The binder covers a largely β-stranded surface on a fibronectin type-III domain of human receptor-type tyrosine-protein phosphatase beta. This surface offers a strand with backbone groups free to form hydrogen bonds and, beside it, a methionine-rich patch bordered by polar side chains.

Target sequence: PSPVKDIGISTKANSLLISWSHGSGNVERYRLMLMDKGILVHGGVVDKHATSYAFHGLTPGYLYNLTVMTEAAGLQNYRWKLVRTA

The binder is a 120-residue nanobody that starts as: QVQLQESGGGLVQAGGSLRLSCAASGRTDGMAQMAWFRQTPGKEREFVAAIFFNVGLTLYADSVKGRLTISRGNAKNTVSLQMNVLKPDDTAVYYCAASVLPKGPARVYWGQGTQVTVSS

Structure prediction before any mutation:
């Protein structure tokens, strides 16, 4: 599977709303990961039709690594961005 | 409810190798990531490497890429850090961490650390 396209981020103090466009190739699910300096601190899994996900309960002013994984048939790809909460 | 036990630290000369191990026990269902961090006195704890269990992803800090390798150990819920071509700058306490992600925010657990000392 290809990475997602066009990751958009709507930022609040305690939450992030993530949006994306489907990449090419087959996708069975998306996995959202939020890391704080390398450690996984939030995550979620959504089905192949989803184009958005919201993280809640976040620490204000923190710099996170947002990674969006695409998964299919035991294969994966990903795209990431750094994002700071307000 | 998760205990992490590091082993394999010690004293080694520059250019040498060490293999660290960390075993997780307790309530490990939902464990998504194990990672290694390191810390020298007076500095913040720094990321070294991580492995994600369900997706086969490994990540490395730029400063260690190509020299240190994280991998799953043979025993369940165990990871190793193979450390090659060690430099004095690699001297630090190495901490194992685990992130357990059942739903929502992860719970993060830390080991007590193991000292690695690289002499010139």
């Amino acid at each position: 599977p290809s990475p997602v396209k066009d990751i958009g981020i709507s930022t609040k103090a305690n939450s992030l709303l993530i949006s994306w466009s489907h990449g090419s190739g087959n996708v069975e699910r998306y996995r959202l990961m939020l890391m704080d300096k390398g450690i996984l601190v939030h995550g979620g899994v959504v089905d192949k039709h989803a184009t958005s996900y919201a993280f809640h309960g976040l620490t204000p002013g923190y710099l996170y690594n947002l990674t969006v994984m695409t998964e299919a048939a035991g294969l994966q790809n990903y795209r990431w961005k750094l994002v700071r909460t307000a | 409810q998760v205990q992490l036990q590091e082993s394999g630290g010690g004293l080694v000369q520059a250019g040498g190798s060490l293999r660290l191990s960390c075993a997780a026990s307790g309530r490990t269902d939902g464990m998504a990531q194990m990672a290694w961090f390191r810390q020298t006195p007076g500095k913040e704890r720094e990321f070294v490497a991580a492995i994600f269990f369900n997706v086969g992803l490994t990540l490395y800090a730029d400063s260690v890429k190509g020299r240190l390798t994280i991998s799953r150990g043979n025993a369940k819920n165990t990871v190793s850090l193979q450390m090659n071509v060690l430099k004095p700058d690699d001297t630090a306490v190495y901490y194992c961490a685990a992130s357990v992600l059942p739903k929502g925010p992860a719970r993060v657990y830390w080991g007590q650390g193991t000292q690695v000392t690289v002499s010139s």

Residues are numbered sequentially along each chain, not by an antibody scheme. Every structure and binding outcome here is computed rather than measured.

In the starting model, the binder's CDR3 lies along target residues I39 to G43, helped by Q33 of CDR1 and framework residues F37 and F47. CDR2 covers the target's methionines M33, M35 and M69.

## Mutant 1: A35W + L101P

The binder's A35, in CDR1, grazes target I39, while L101, in CDR3, rests against target H42 and G43. Swapping in A35W + L101P is predicted to leave a much weaker binder than the starting design. No reliable pose emerges. Tryptophan may be too large for the space beside I39, or proline may distort CDR3, but the pair cannot be separated.

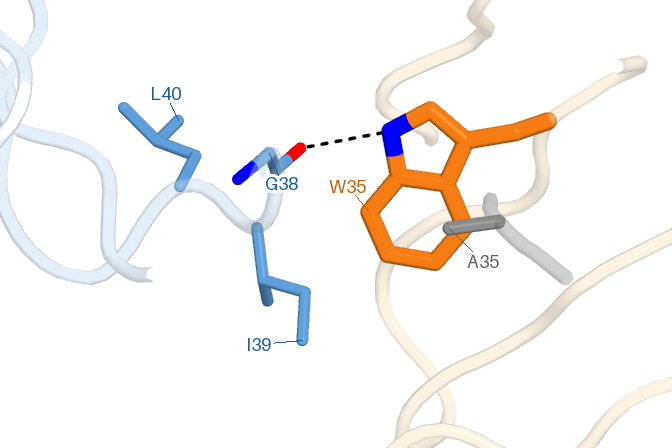
A35W near target G38, I39 and L40, with the old side chain in gray, the new one in orange and target residues in blue. Throughout, dashed lines are the polar contacts of just the one model drawn; a bond that most other predictions lack is treated as absent in the text.

## Mutant 2: L57W + G104L + A106W

L57, in CDR2, touches target Y78. In CDR3, G104 brushes target G43, and A106 lies against target V41, their backbones hydrogen-bonded. After these mutations, predicted affinity is far lower. W57 spreads across the target's methionines, T67 and Y78, but L104 finds no steady partner, and W106 reaches target H42 while losing the backbone bond. The extra hydrophobic contact apparently cannot make up for a disturbed CDR3.

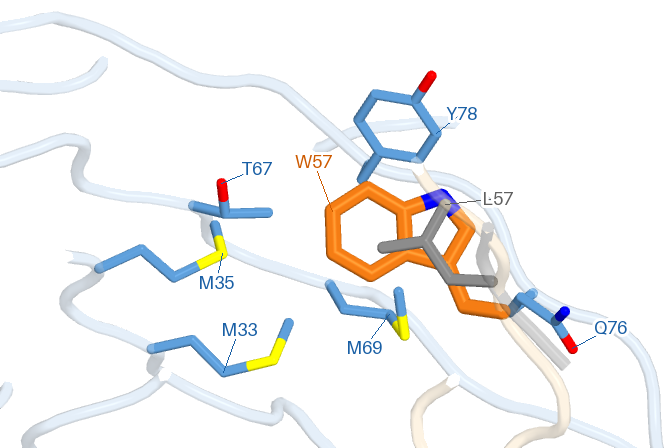
L57W among target M33, M35, T67, M69 and Y78.

## Mutant 3: F52Y + P105G

F52, in CDR2, sits on target M33, M35 and L40, and P105, in CDR3, meets target H42. Modelled affinity following F52Y + P105G decreases sharply from that of the starting design, and the binder cannot be placed with confidence. Burying a tyrosine hydroxyl among nonpolar side chains may be costly, and glycine may loosen a loop that proline stiffens.

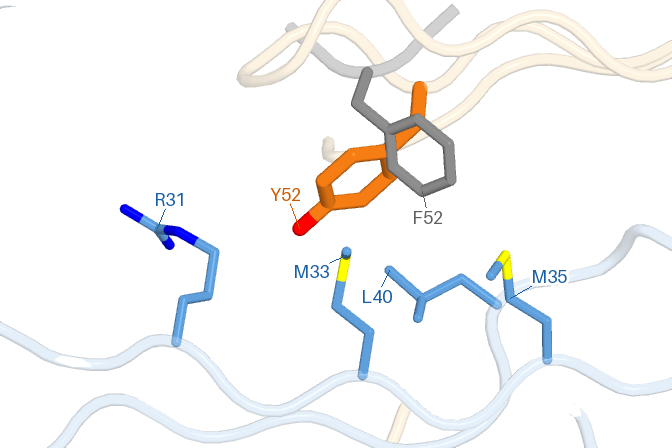
F52Y beside target M33, M35 and L40.

## Mutant 4: A97N + A106L

A97, at the base of CDR3, only skims target I39, and A106 pairs with the backbone of target V41. Judged against the starting design, A97N + A106L confers greatly diminished binding in the prediction. There is no dependable pose to inspect. Asparagine may be too polar for the neighborhood of I39, or leucine may crowd the backbone pairing.

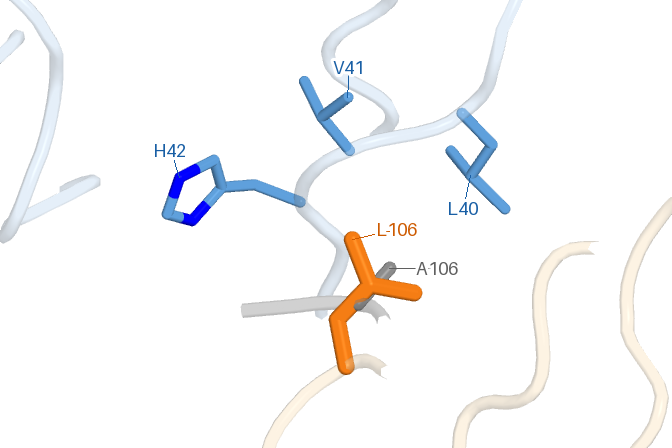
A106L laid onto the earlier design's pose, near target L40, V41 and H42.

## Mutant 5: Q33S + L101T

The binder's Q33 hydrogen-bonds to the backbone of target G38 and L40 and lies against I39 and L40. L101 covers target H42 and G43. Swapping in Q33S + L101T is expected to leave a far weaker binder. The model settles on no clear arrangement. Both side chains become shorter, and serine probably cannot span the gap that glutamine bridges.

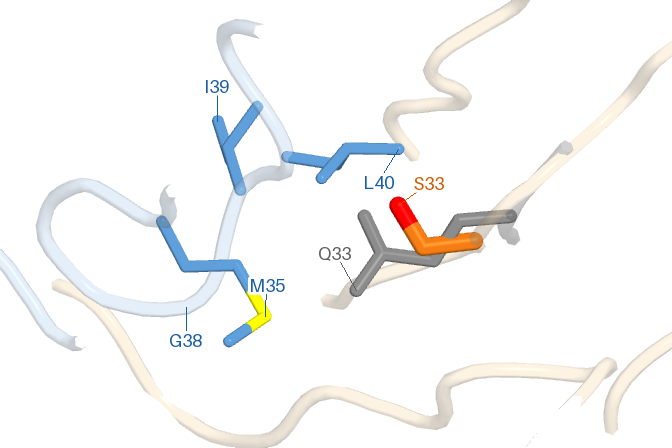
Q33S facing target G38, I39 and L40.

## Mutant 6: S99I + A106G

In CDR3, S99 touches target L40 and hydrogen-bonds to its backbone, while A106 holds the adjacent target V41. After S99I + A106G, computed affinity is much lower, and the pose is uncertain. Isoleucine puts a bulky, branched group close to the target backbone, and glycine adds flexibility. Either could unsettle the loop.

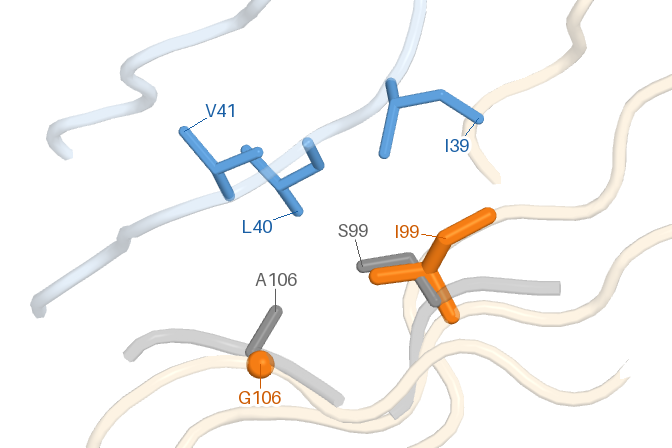
S99I + A106G along target I39, L40 and V41.

## Mutant 7: Q33V + G56L + P105Y

Q33 bonds to the target backbone at G38 and L40, G56 of CDR2 just reaches target Q76, and P105 leans on target H42. With the starting design still the reference, predicted affinity decreases steeply. No trustworthy pose results. Valine cannot form glutamine's side-chain hydrogen bonds, a plausible cause, although the two enlarged residues may also contribute.

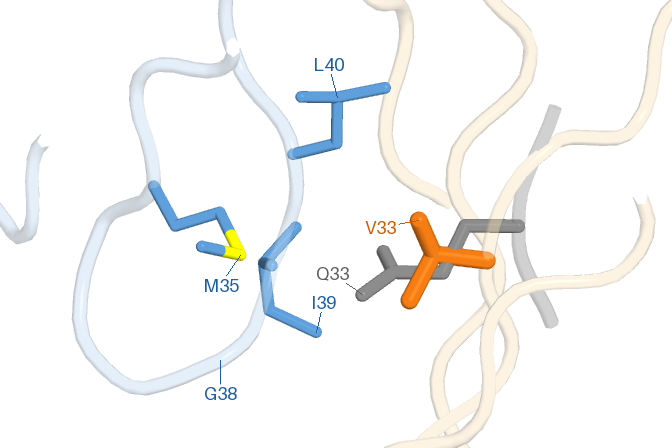
Q33V near target G38, I39 and L40.

## Mutant 8: G56P + P105R

G56 makes only glancing contact with target Q76, and P105 rests on target H42. Judged against the starting design, G56P + P105R confers improved predicted binding, and this mutant becomes the best design so far. P56 now presses against Q76, R105 keeps the H42 contact, and the binder's G104 gains a backbone-to-backbone hydrogen bond with target G43. Adding a proline may steady CDR2, while removing one may let CDR3 follow the target strand further.

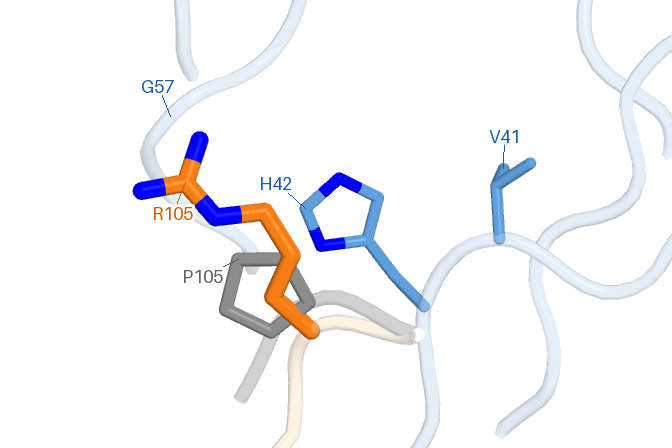
P105R with target V41, H42 and G57.

## Mutant 9: N54K + S99T + A106V

N54, in CDR2, grazes target R31, while S99 and A106 bond to the target backbone at L40 and V41. Swapping in these mutations is predicted to leave a much weaker binder than mutant 8. T99 keeps its hydrogen bond, and K54 still hardly meets the like-charged R31. V106 touches target V41 and H42 but loses its backbone bond, and the binder's L101 and G104 lose their hold on the strand. A branched residue at 106 may lever CDR3 away.

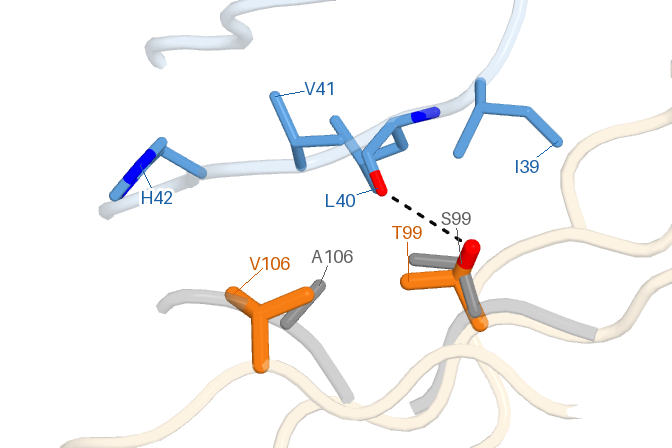
S99T + A106V against target I39, L40, V41 and H42.

## Mutant 10: F52W + L57F

F52 contacts target M33, M35 and L40, whereas L57 now only brushes target M33 and Y78. After F52W + L57F, modelled affinity is higher, and both mutations are carried forward. W52 stays on M33 and M35 but gives up L40, and F57 lies against target M33, M69 and Y78. Hydrogen bonds also appear between the P56 backbone and target Q76, and between R105 and the backbone of target G57. Flexible methionines mould well around aromatic rings, which may explain the gain.

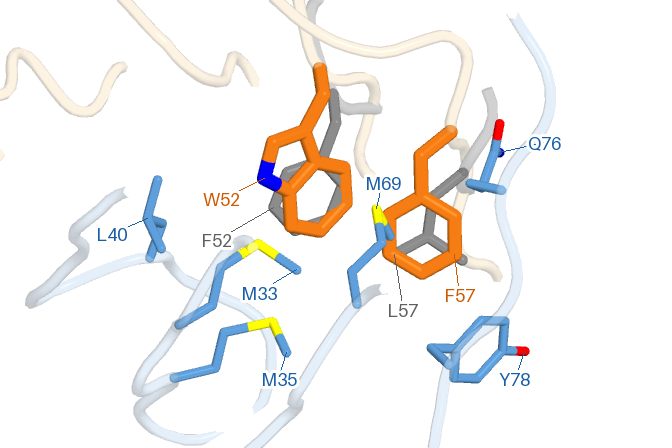
F52W + L57F over target M33, M35, M69 and Y78.

## Mutant 11: M31L + V55T + A97V

The binder's M31, in CDR1, has no lasting target contact. V55, in CDR2, touches target R31 and M69, and A97 skims target I39. Relative to mutant 10, predicted affinity increases, making this the best design so far. T55 keeps valine's shape and contacts while adding a hydrogen bond to target E71, and V97 fits against I39. N54 settles on target R31, although R105 loses its bond to target G57. L31 remains unengaged, so T55 and V97 are the likelier contributors.

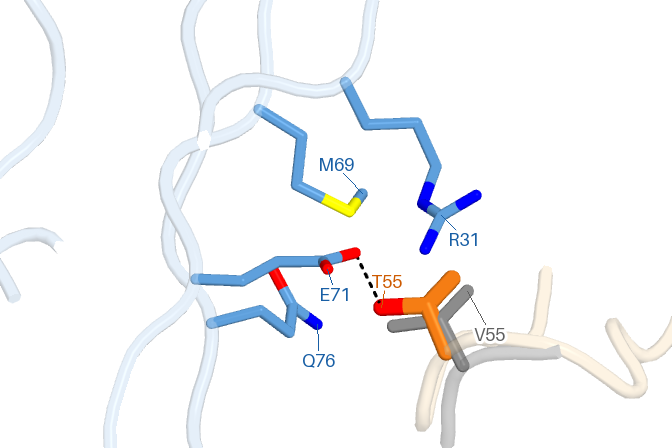
V55T among target R31, M69, E71 and Q76.

## Mutant 12: G104Q + A106L

G104 and A106 pair through their backbones with target G43 and V41, respectively. Judged against mutant 11, G104Q + A106L confers greatly diminished binding in the model, with no reliable pose. A106L is shared with mutant 4, which fares similarly, so suspicion falls on the leucine, though it is never tested alone.

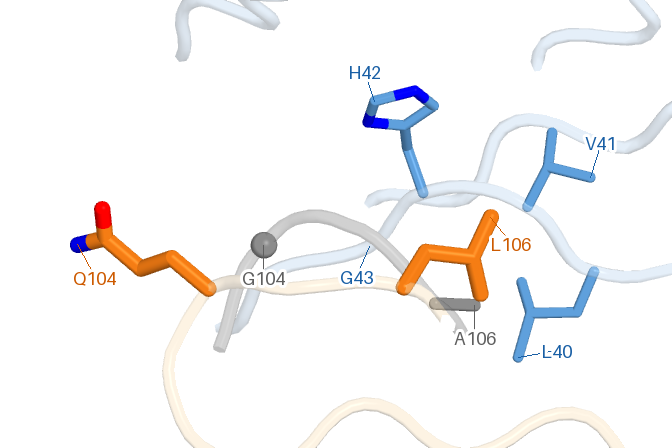
G104Q + A106L laid onto the earlier design's pose, along target L40 to G43.

## Mutant 13: N54E + A106M

N54 lies against target R31 and hydrogen-bonds to it through its own backbone, while A106 pairs with target V41. Swapping in N54E + A106M is expected to leave a weaker binder. E54 forms a salt bridge with R31, and M106 touches target L40, V41 and H42. However, the backbone bonds to target V41 and G43 disappear, as does L101's contact with H42. Strand pairing seems to matter more than the new side-chain contacts.

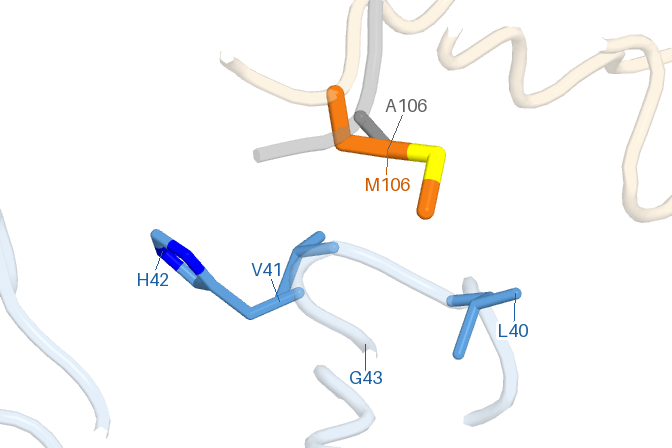
A106M beside target L40, V41, H42 and G43.

## Mutant 14: F57P + R105N

F57 covers target M33, M69 and Y78, and R105 lies against target H42. After F57P + R105N, predicted affinity is far lower. The binder has no well-defined position. Proline removes the aromatic ring and restricts the CDR2 backbone, making it the likelier culprit, but asparagine cannot be cleared.

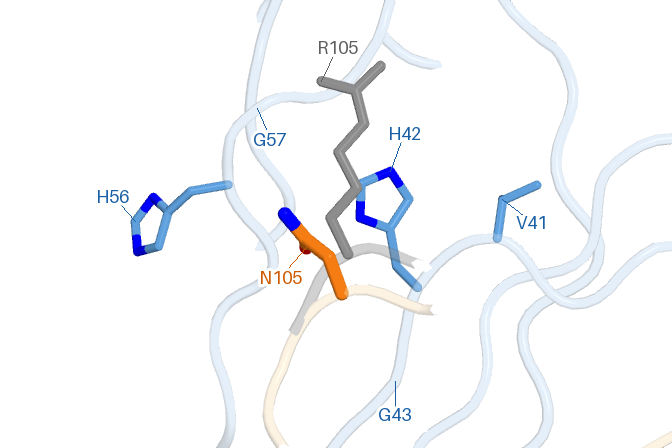
R105N near target H42, H56 and G57.

## Mutant 15: G104Y + R105S

G104 bonds to the backbone of target G43, next to R105 on target H42. Computed affinity following G104Y + R105S is roughly maintained, and mutant 11 remains the best design so far. Y104 keeps the backbone bond, and S105 hydrogen-bonds to H42. Neither glycine nor arginine appears essential here, perhaps because a backbone bond can survive a change of side chain and histidine accepts polar partners.

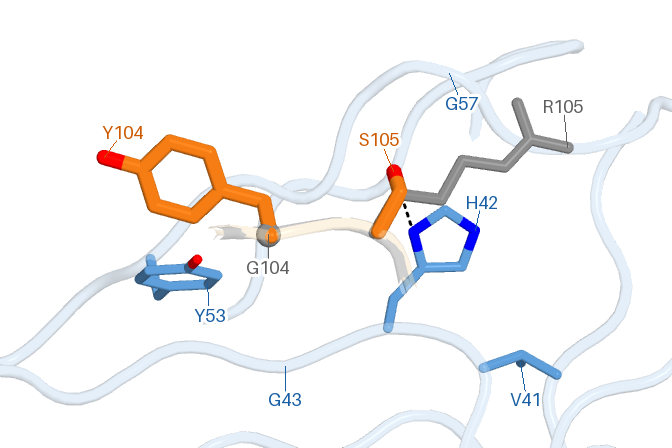
G104Y + R105S with target H42, G43 and Y53.

## Mutant 16: L101Y + G104N

L101 rests on target H42 and G43, and G104 pairs with that same G43. Judged against the best design so far, L101Y + G104N confers diminished predicted binding. N104 preserves the backbone bond, but Y101 trades H42 for target L40. In CDR2, T55 and F57 gain contact with target Q76, while N54 loosens against target R31 and T55 leaves target M69. The larger ring may shift the whole binder.

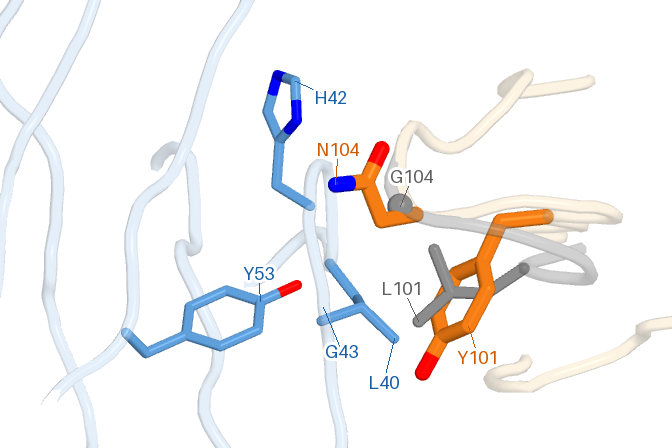
L101Y + G104N near target L40, H42, G43 and Y53.

## Mutant 17: T55L + L101F

T55 touches target R31 and M69 and hydrogen-bonds to target E71, while L101 meets target H42 and G43. Swapping in T55L + L101F is predicted to leave a much weaker binder. Both positions keep their nonpolar contacts, and F101 and W52 also reach target L40. Yet the E71 bond is gone, and N54 lets go of R31. Added hydrophobic bulk seems a poor substitute for these polar interactions.

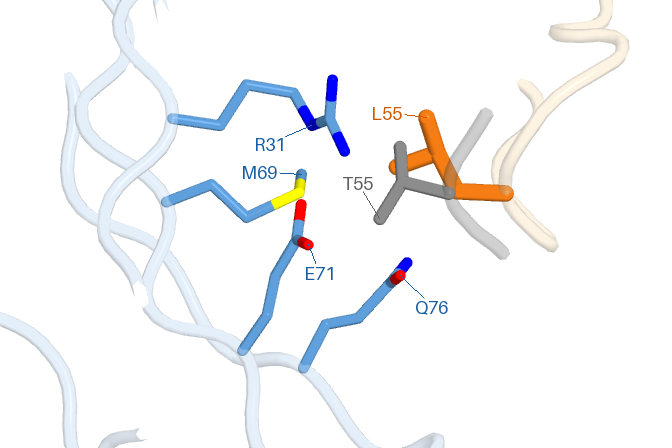
T55L among target R31, M69, E71 and Q76.

## Mutant 18: D29E + S99A

D29, in CDR1, makes no consistent target contact, and S99 hydrogen-bonds to the backbone of target L40. After D29E + S99A, modelled affinity is about the same, and neither mutation is kept. E29 is likewise unengaged. A99 still touches L40 without the hydrogen bond, and R105 regains its bond to target G57. The serine hydroxyl appears dispensable, or its loss is offset.

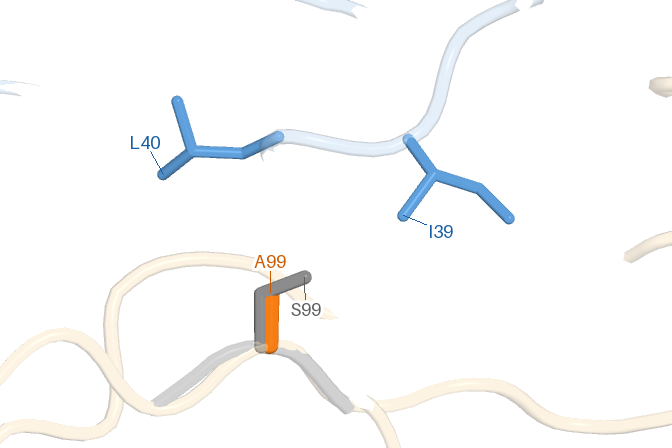
S99A beside target I39 and L40.

## What the target wants

The best design overall is mutant 11, which carries M31L + F52W + V55T + G56P + L57F + A97V + P105R. It is predicted to bind far better than the starting design, and its interface is modelled with confidence.

Final sequence: QVQLQESGGGLVQAGGSLRLSCAASGRTDGLAQMAWFRQTPGKEREFVAAIWFNTPFTLYADSVKGRLTISRGNAKNTVSLQMNVLKPDDTAVYYCVASVLPKGRARVYWGQGTQVTVSS

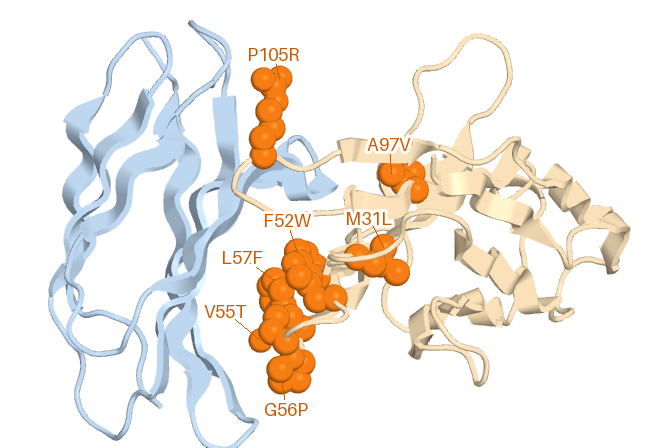
The final complex, with the target in pale blue, the binder in pale orange and side chains that differ from the start as orange spheres.

Because every mutant combines mutations, preferences at single positions are inferences. The predictions favor a binder that hydrogen-bonds to the target backbone from G38 to G43, using the side chain of Q33 and the backbones of residues 104 and 106. They favor alanine at binder position 106, leucine at 101, serine or alanine at 99, and valine at 97, which joins F37, V108 and W110 around target I39. Binder positions 104 and 105 allow some variety.

In CDR2, the predictions favor aromatic rings on the target's methionines, with tryptophan at 52 and phenylalanine at 57, along with proline at 56 against target Q76 and a small hydroxyl-bearing side chain at 55 for target E71. They argue against shortening Q33, putting proline at 57 or enlarging 55 and 101 together. Most consistently, they argue against replacing A106, since every mutant that does so is predicted to bind more weakly, even when it adds side-chain contacts.